Target, an OmpR/PhoB-type domain-containing protein: MLARIRAALRRSPSSAVSSLRTFASPDLEIDFETRKVRAGTKNVRLTPKEFELLRYLVSQPGKPVPHRELLQAVWGPDYGDQTDYLRVFITHLRKKIEPNPAKPQYILTDPWVGYRFAGSTG

Starting nanobody binder, with each chain numbered sequentially: QVQLVESGGGLVQAGGSLRLSCAASGILSPDSLLAWYRQDPGKQRALVARITGDGKTKYDDSVKGRFTISRDNAKNTVHLQMNSLKPEDTAVYYCNAADIEEADFYWGQGTQVTVSS

The two are predicted to dock like this:
Amino acid sequence: MLARIRAALRRSPSSAVSSLRTFASPDLEIDFETRKVRAGTKNVRLTPKEFELLRYLVSQPGKPVPHRELLQAVWGPDYGDQTDYLRVFITHLRKKIEPNPAKPQYILTDPWVGYRFAGSTG
Amino acid sequence: QVQLVESGGGLVQAGGSLRLSCAASGILSPDSLLAWYRQDPGKQRALVARITGDGKTKYDDSVKGRFTISRDNAKNTVHLQMNSLKPEDTAVYYCNAADIEEADFYWGQGTQVTVSS
């Protein structure tokens, strides 16, 4: 008997919230409560800052996040001009979570602006 | 886990020179960025100069042509040669490492540079 109820797929419009508990796609899974990340079939170890970087981008799906905003959100208010460092950190994060880091599908670059998470359906 | 130790600060007359040094202990990735920041009283730390693992440099406009950042990859050290010093160069200078593996920053304790007129 397969009378199991799939409550996790049911959503009420009146109780919908923007805060994420999980993100799930075929080749990237993120549990924001446990801080576990799976890329493809592998569990991926992110450093605390790498996780916060990913969390901040995912929390604003489809929105270009300016360099300064991202730097301040993850490293604090004393940051904002370290775009070269941010680019290197993003490159390293892509190597951990993208199926093809050279052609990213989750963390996209918006030239001259910042970065965007593209994992949500439009 | 990475410790940064600055040296070479002090008191110098305007027009003089100082050489700041910073030794990084612990494990840094070869691609880590090394930098010098300064902090004026009541202000946020500001980038003075940074150097990548492969030697590419960037300078604040106010020090360009007077300061030179360099690194010794074998010793994991970074230096700031400060020439033609001015009283407005007076500040606490901090060594900084951007650790690519950790996606984070490490800071030294700072060294005072005082330029008297």

All structures and outcomes below came from computational predictions of the complex, and none was measured.

## Candidate 1

Glu101Arg/Phe105Tyr altered CDR3 of the starting design, the initial reference. Glu101 had grazed target Thr47, Glu50 and His92, while Phe105 had nestled among target Trp75, Tyr79, Tyr85 and Phe89. The candidate ranked far worse. No reliable complex was predicted, and the charge reversal could not be separated from the added hydroxyl.

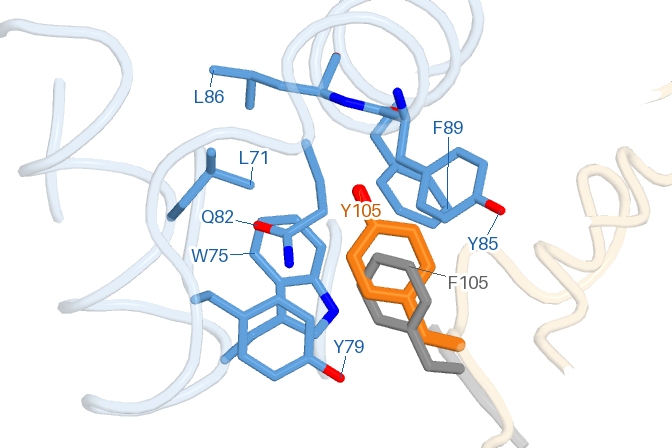
Phe105Tyr near target Trp75, Tyr79 and Phe89, with the old side chain gray, the new one orange and target residues blue. Each close-up shows one of several predicted models, with close polar atoms joined by dashes; the text counts only contacts that most of the models share.

## Candidate 2

Ala103His enlarged a CDR3 residue that lay against target Glu50 and Phe89 and hydrogen-bonded through its backbone to target Trp75. It ranked far worse than the reference. The binder could not be placed with confidence, so contacts offered no explanation.

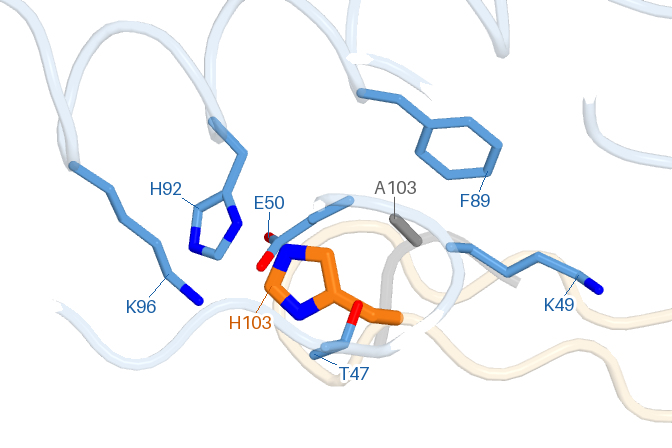
Ala103His overlaid on the reference pose, near target Glu50, Phe89 and His92.

## Candidate 3

Ala98Val/Ala103Ser/Asp104Glu changed CDR3, where Ala98 had touched target Tyr85 and Phe89, Ala103 target Glu50, Trp75 and Phe89, and Asp104 target Lys49. The combination ranked worse. Val98 kept both aromatic partners and Glu104 formed a salt bridge with target Lys49, but Ser103 lost target Glu50. No single mutation could be blamed from this comparison.

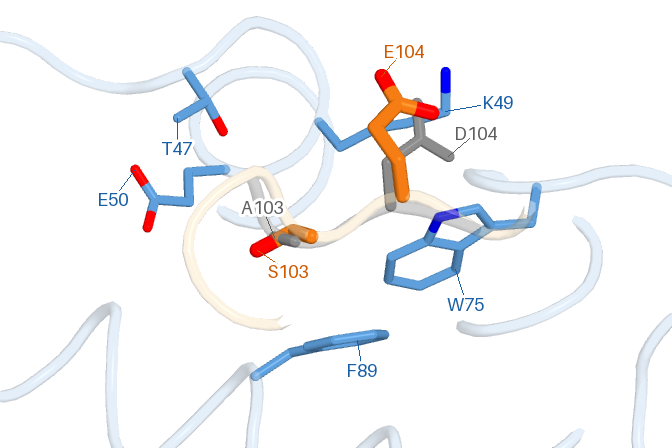
Ala103Ser/Asp104Glu near target Lys49, Glu50 and Trp75.

## Candidate 4

Lys58Arg replaced a CDR2 residue that only brushed target Asp84. The ranking was essentially unchanged, and the mutation was not kept. Arg58 formed a salt bridge with target Asp84, and binder Asp104 gained a hydrogen bond to target Trp75. The cost of shedding water may have offset these polar gains.

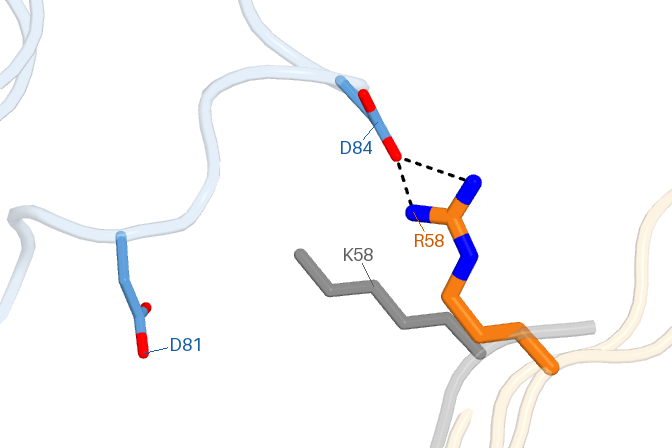
Lys58Arg beside target Asp81 and Asp84.

## Candidate 5

Ala98Phe/Asp104Glu enlarged the alanine facing target Tyr85 and Phe89 and lengthened the aspartate beside target Lys49. This pair ranked worse. Phe98 met target Trp75 and Tyr85, and Glu104 paired with target Lys49. However, binder Phe105 lost target Phe89, and binder Glu102 lost its backbone hydrogen bond to target Thr47, suggesting that the added ring displaced its neighbors.

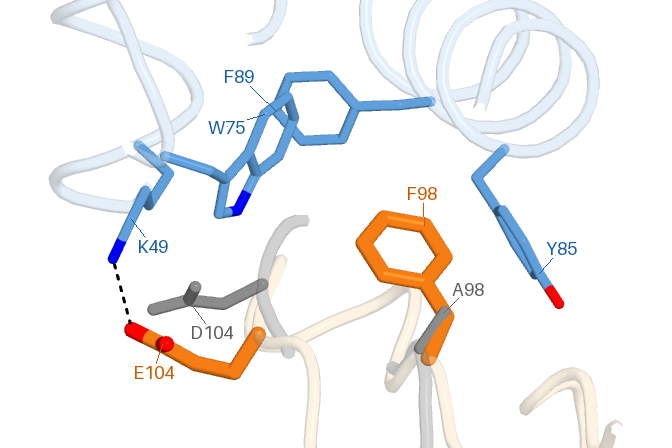
Ala98Phe/Asp104Glu with target Lys49, Trp75, Tyr85 and Phe89.

## Candidate 6

Leu33Ile/Ala98Phe/Asp104Glu combined the same pair with a mutation in CDR1, where Leu33 had rested on target Tyr85. The result ranked worse than the reference. Ile33 retained that contact and Phe98 also reached target Phe89, but binder Glu102 and Phe105 suffered the same losses, again consistent with crowding.

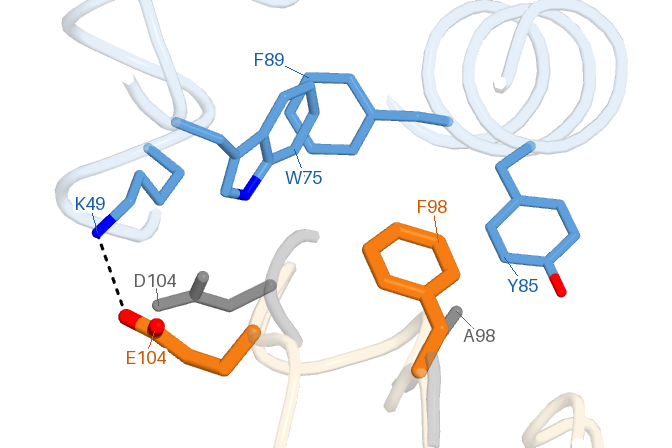
Ala98Phe/Asp104Glu near target Lys49, Trp75, Tyr85 and Phe89.

## Candidate 7

Arg50Tyr/Ile100Trp introduced aromatics into CDR2 and CDR3. Arg50 had formed a salt bridge with target Asp84 and leaned on target Tyr85, while Ile100 had contacted target Val88 and His92. The candidate ranked worse. Trp100 additionally reached target Tyr85 and Phe89, and Tyr50 replaced the salt bridge with a hydrogen bond. Either the lost charge or the added bulk could have been responsible.

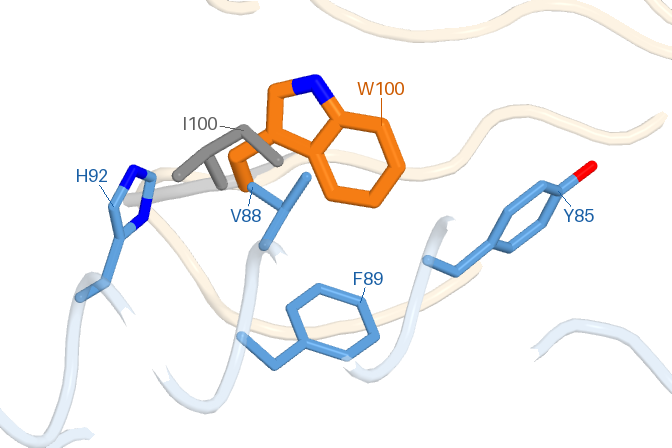
Ile100Trp beside target Tyr85, Val88, Phe89 and His92.

## Candidate 8

Ala98Val/Asp104Glu modestly enlarged the alanine touching target Tyr85 and Phe89 and the aspartate touching target Lys49. It ranked level with the reference and was not adopted. Those contacts persisted, and Glu104 added a salt bridge to the lysine. Candidate 3 differed only by Ser103, which implicated serine in that decline, perhaps because its hydroxyl was poorly accommodated beside target Phe89.

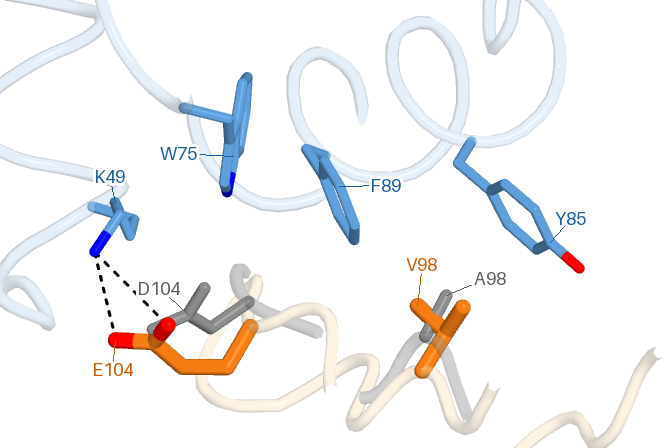
Ala98Val/Asp104Glu with target Lys49, Tyr85 and Phe89.

## Candidate 9

Phe105Tyr alone added a hydroxyl to the ring surrounded by target Trp75, Tyr79, Tyr85 and Phe89. It ranked far worse and gave no dependable binding geometry. This aromatic pocket probably could not satisfy a buried polar group, which would also suffice to explain candidate 1.

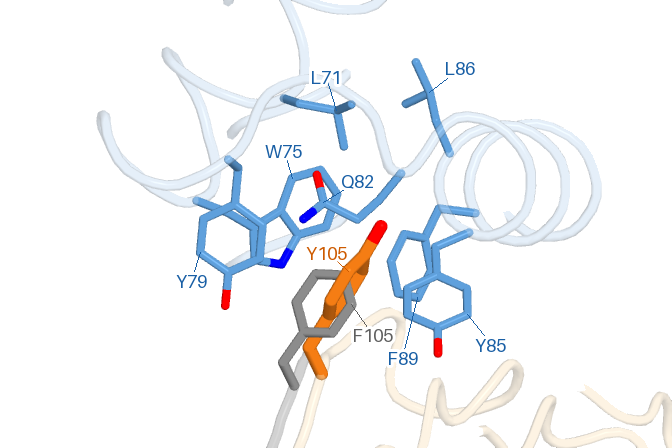
Phe105Tyr among target Trp75, Tyr79, Tyr85 and Phe89.

## Candidate 10

Arg50Ser/Asp99Glu/Phe105Tyr removed the arginine paired with target Asp84, lengthened an aspartate that skimmed target Phe89, and placed tyrosine in the aromatic pocket. The ranking was far worse, with no convincing complex. Because Tyr105 had done this alone, little could be learned about the other mutations.

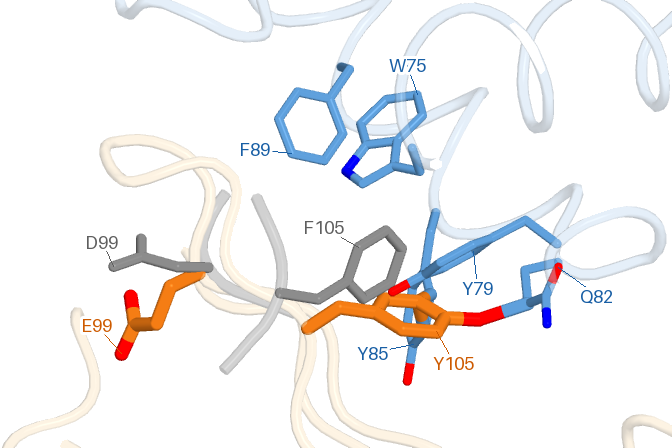
Asp99Glu/Phe105Tyr near target Trp75, Tyr85 and Phe89.

## Candidate 11

In Leu33Ile/Ala98Val/Ala103His, the replaced Leu33 had touched target Tyr85, Ala98 target Tyr85 and Phe89, and Ala103 target Glu50, Trp75 and Phe89. This candidate ranked better and became the reference.

Ile33 and Val98 both lay against target Tyr85. His103 preserved the backbone bond to target Trp75 and added hydrogen bonds to target Thr47, Glu50 and His92, while binder Ile100 and Glu102 gave up contacts in that area. Histidine alone had ranked far worse, so its effect apparently depended on the accompanying mutations.

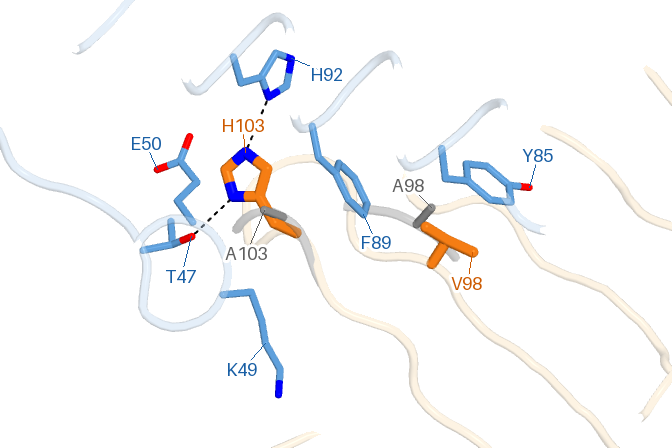
Ala98Val/Ala103His with target Thr47, Glu50, Tyr85 and His92.

## Candidate 12

Val98Ala/His103Ala reverted the valine on target Tyr85 and the histidine bonded to target Thr47, Glu50 and His92. The ranking hardly moved, and the reference stood. The histidine's side-chain bonds vanished, but binder Ile100 regained target His92 and binder Glu102 regained target Thr47. Only Leu33Ile distinguished this sequence from the start, suggesting that it supplied much of the preceding gain.

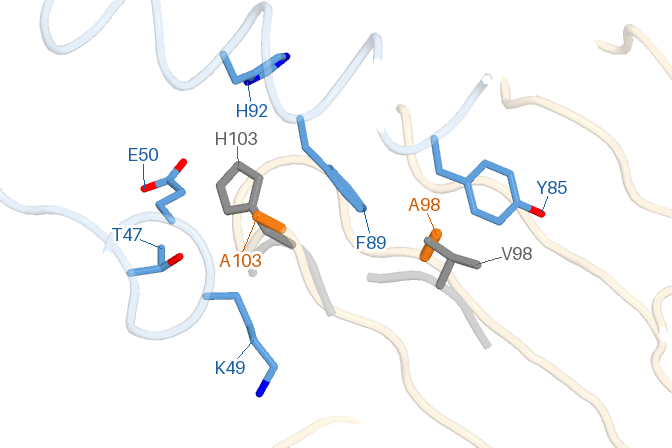
Val98Ala/His103Ala near target Glu50, Tyr85 and Phe89.

## Candidate 13

Gly53Ala/His103Ala changed a CDR2 glycine with no lasting target contact and removed the histidine's bonds to target Thr47, Glu50 and His92. The pair ranked better and was carried forward. Ala103 kept the backbone bond to target Trp75, binder Val98 reached target Phe89, and binder Glu102 recovered target Thr47. Ala53 stayed off the interface but may have stiffened its loop; neither mutation's contribution was isolated.

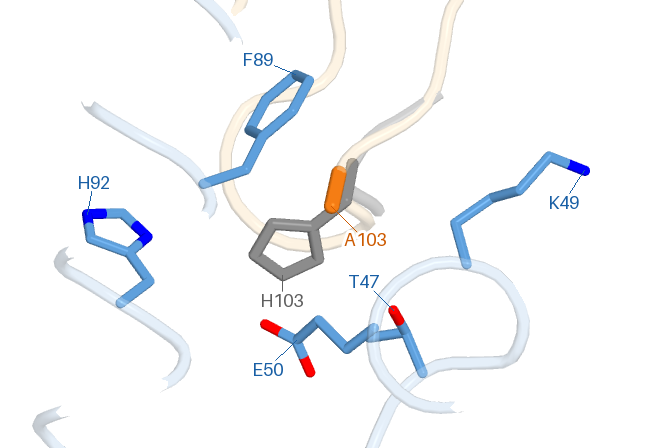
His103Ala beside target Thr47, Glu50, Phe89 and His92.

## Candidate 14

Val98Phe put a ring in place of the valine contacting target Tyr85 and Phe89. It ranked far worse. Phe98 kept both partners, but the binder shifted and, despite new contacts elsewhere, its Phe105 lost target Phe89. That loss accompanied every Phe98 variant, suggesting that the two binder rings competed for space.

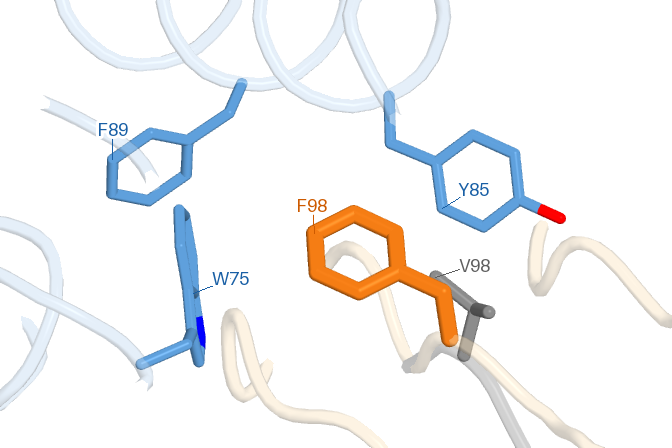
Val98Phe with target Trp75, Tyr85 and Phe89.

## Candidate 15

Ile33Arg/Arg50Tyr/Asp104Asn redistributed charge across the CDRs. Ile33 had rested on target Tyr85, which Arg50 only grazed, and Asp104 had made a salt bridge to target Lys49 and a hydrogen bond to target Trp75. The candidate ranked far worse and could not be docked reliably. Losing the acid or putting charge at a hydrophobic contact were plausible but unseparated causes.

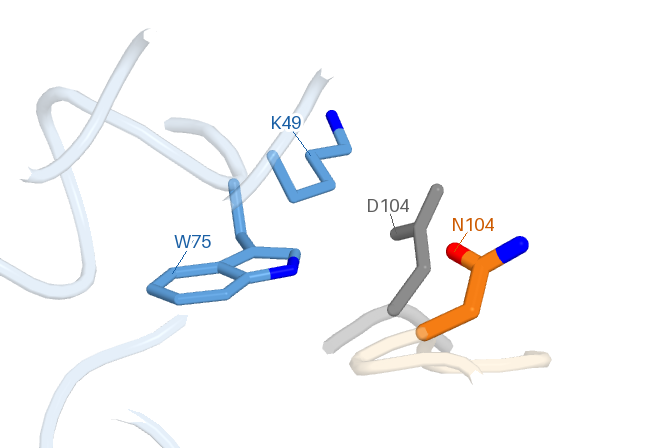
Asp104Asn beside target Lys49 and Trp75.

## Candidate 16

Phe105Leu substituted a smaller aliphatic side chain for the ring touching target Trp75, Tyr79, Gln82, Tyr85 and Phe89. It ranked better, giving a new reference. Leu105 retained target Trp75, Tyr79 and Phe89. In the binder framework, Gln44 gained a hydrogen bond to target Arg68 and Arg45 a salt bridge to target Asp78. Although some CDR3 packing was lost, leucine may have let the framework settle closer while keeping the pocket nonpolar.

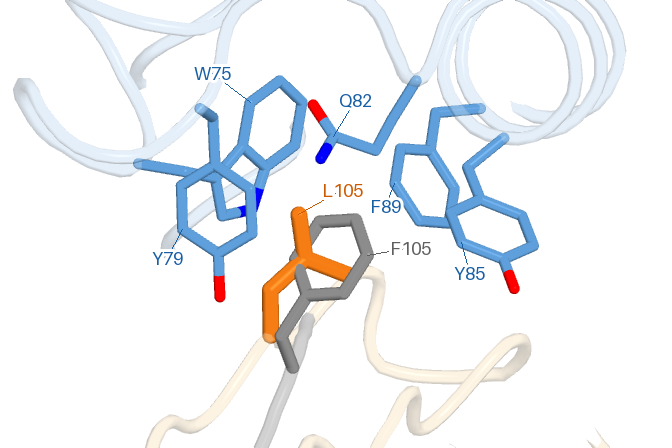
Phe105Leu among target Trp75, Tyr79, Tyr85 and Phe89.

## Candidate 17

Asp104Trp exchanged the acid paired with target Lys49 for a large, neutral ring system. The design ranked far worse, and its placement on the target was uncertain. Loss of the salt bridge, excess bulk or both were likely causes.

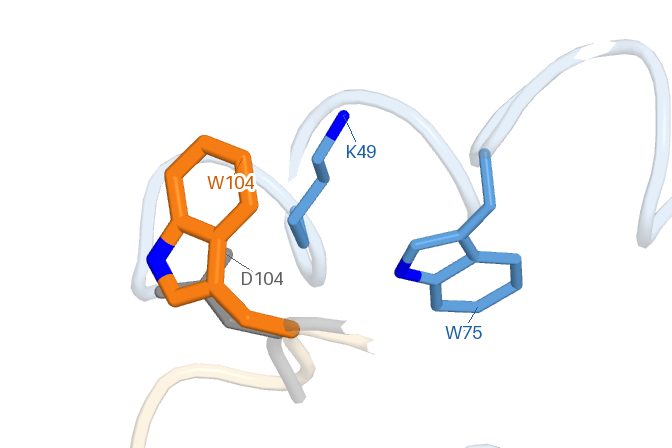
Asp104Trp near target Lys49 and Trp75.

## Candidate 18

Ile100Val/Asp104Tyr/Tyr106Phe replaced the same acid along with two lightly engaged CDR3 residues: Ile100 near target Val88, Phe89 and His92, and Tyr106 near target Tyr79. This set ranked far worse and yielded no trustworthy complex. The cause was not isolated, but every candidate lacking an acid at binder position 104 had fared similarly.

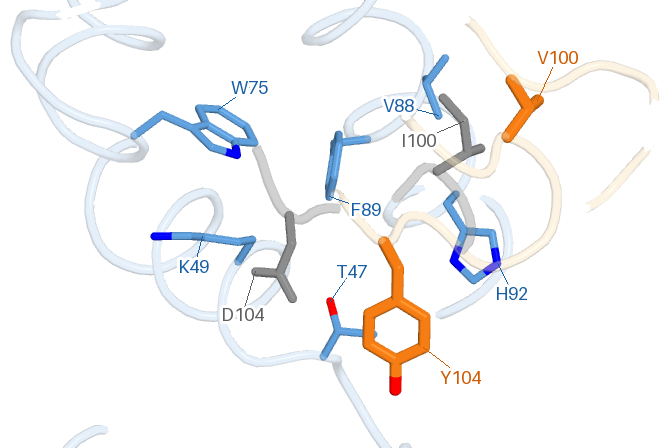
Ile100Val/Asp104Tyr with target Lys49, Val88 and His92.

## Candidate 19

Leu105Ile moved the branch point of the side chain lodged against target Trp75, Tyr79 and Phe89. The isomer ranked far worse. Ile105 kept those partners, but binder Arg45 lost target Asp78, and target Tyr85 hydrogen-bonded to binder Tyr37 and Asn96 instead of binder Arg50. Branching nearer the backbone probably changed how the binder sat.

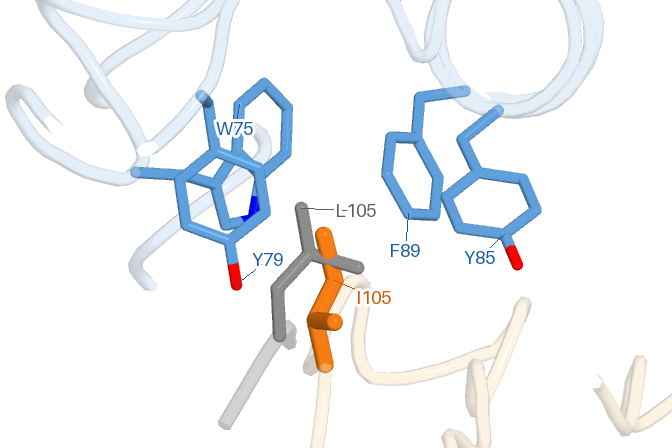
Leu105Ile among target Trp75, Tyr79, Tyr85 and Phe89.

## Final design and target preferences

Candidate 16, carrying Leu33Ile/Gly53Ala/Ala98Val/Phe105Leu, was the best design. It ranked far better than the start, and its interface was predicted with confidence.

Final sequence: QVQLVESGGGLVQAGGSLRLSCAASGILSPDSILAWYRQDPGKQRALVARITADGKTKYDDSVKGRFTISRDNAKNTVHLQMNSLKPEDTAVYYCNAVDIEEADLYWGQGTQVTVSS

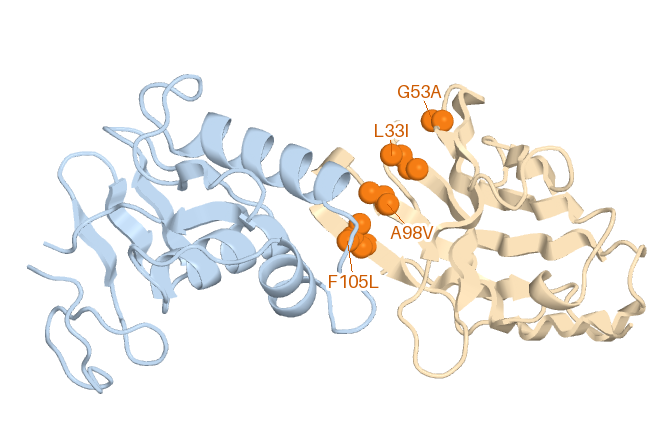
The final complex, with the target pale blue, the binder pale orange and side chains that differ from the start as orange spheres.

The predictions favored compact, nonpolar side chains against the target's aromatic patch of Trp75, Tyr79, Tyr85 and Phe89. Shape mattered at binder position 105, where leucine outranked phenylalanine and both tyrosine and isoleucine were strongly disfavored. Against target Tyr85, the preferred binder residues were isoleucine at 33 and valine or alanine, but not phenylalanine, at 98. Alanine suited binder position 103, whose backbone bonded to target Trp75; serine appeared unfavorable, and histidine depended on context.

Around this core, the models favored complementary charges: an acid at binder position 104 for target Lys49 and, in the final complex, binder Arg45 and Arg50 for target Asp78 and Asp84. Hydrogen bonds from binder Gln44 to target Arg68, binder Asn96 and Trp107 to target Tyr79, and the binder Glu102 backbone to target Thr47 completed the rim. Extra bulk or an added salt bridge did not reliably improve the ranking, so the predictions favored preserving the fit of CDR3 and the framework together over simply adding contacts.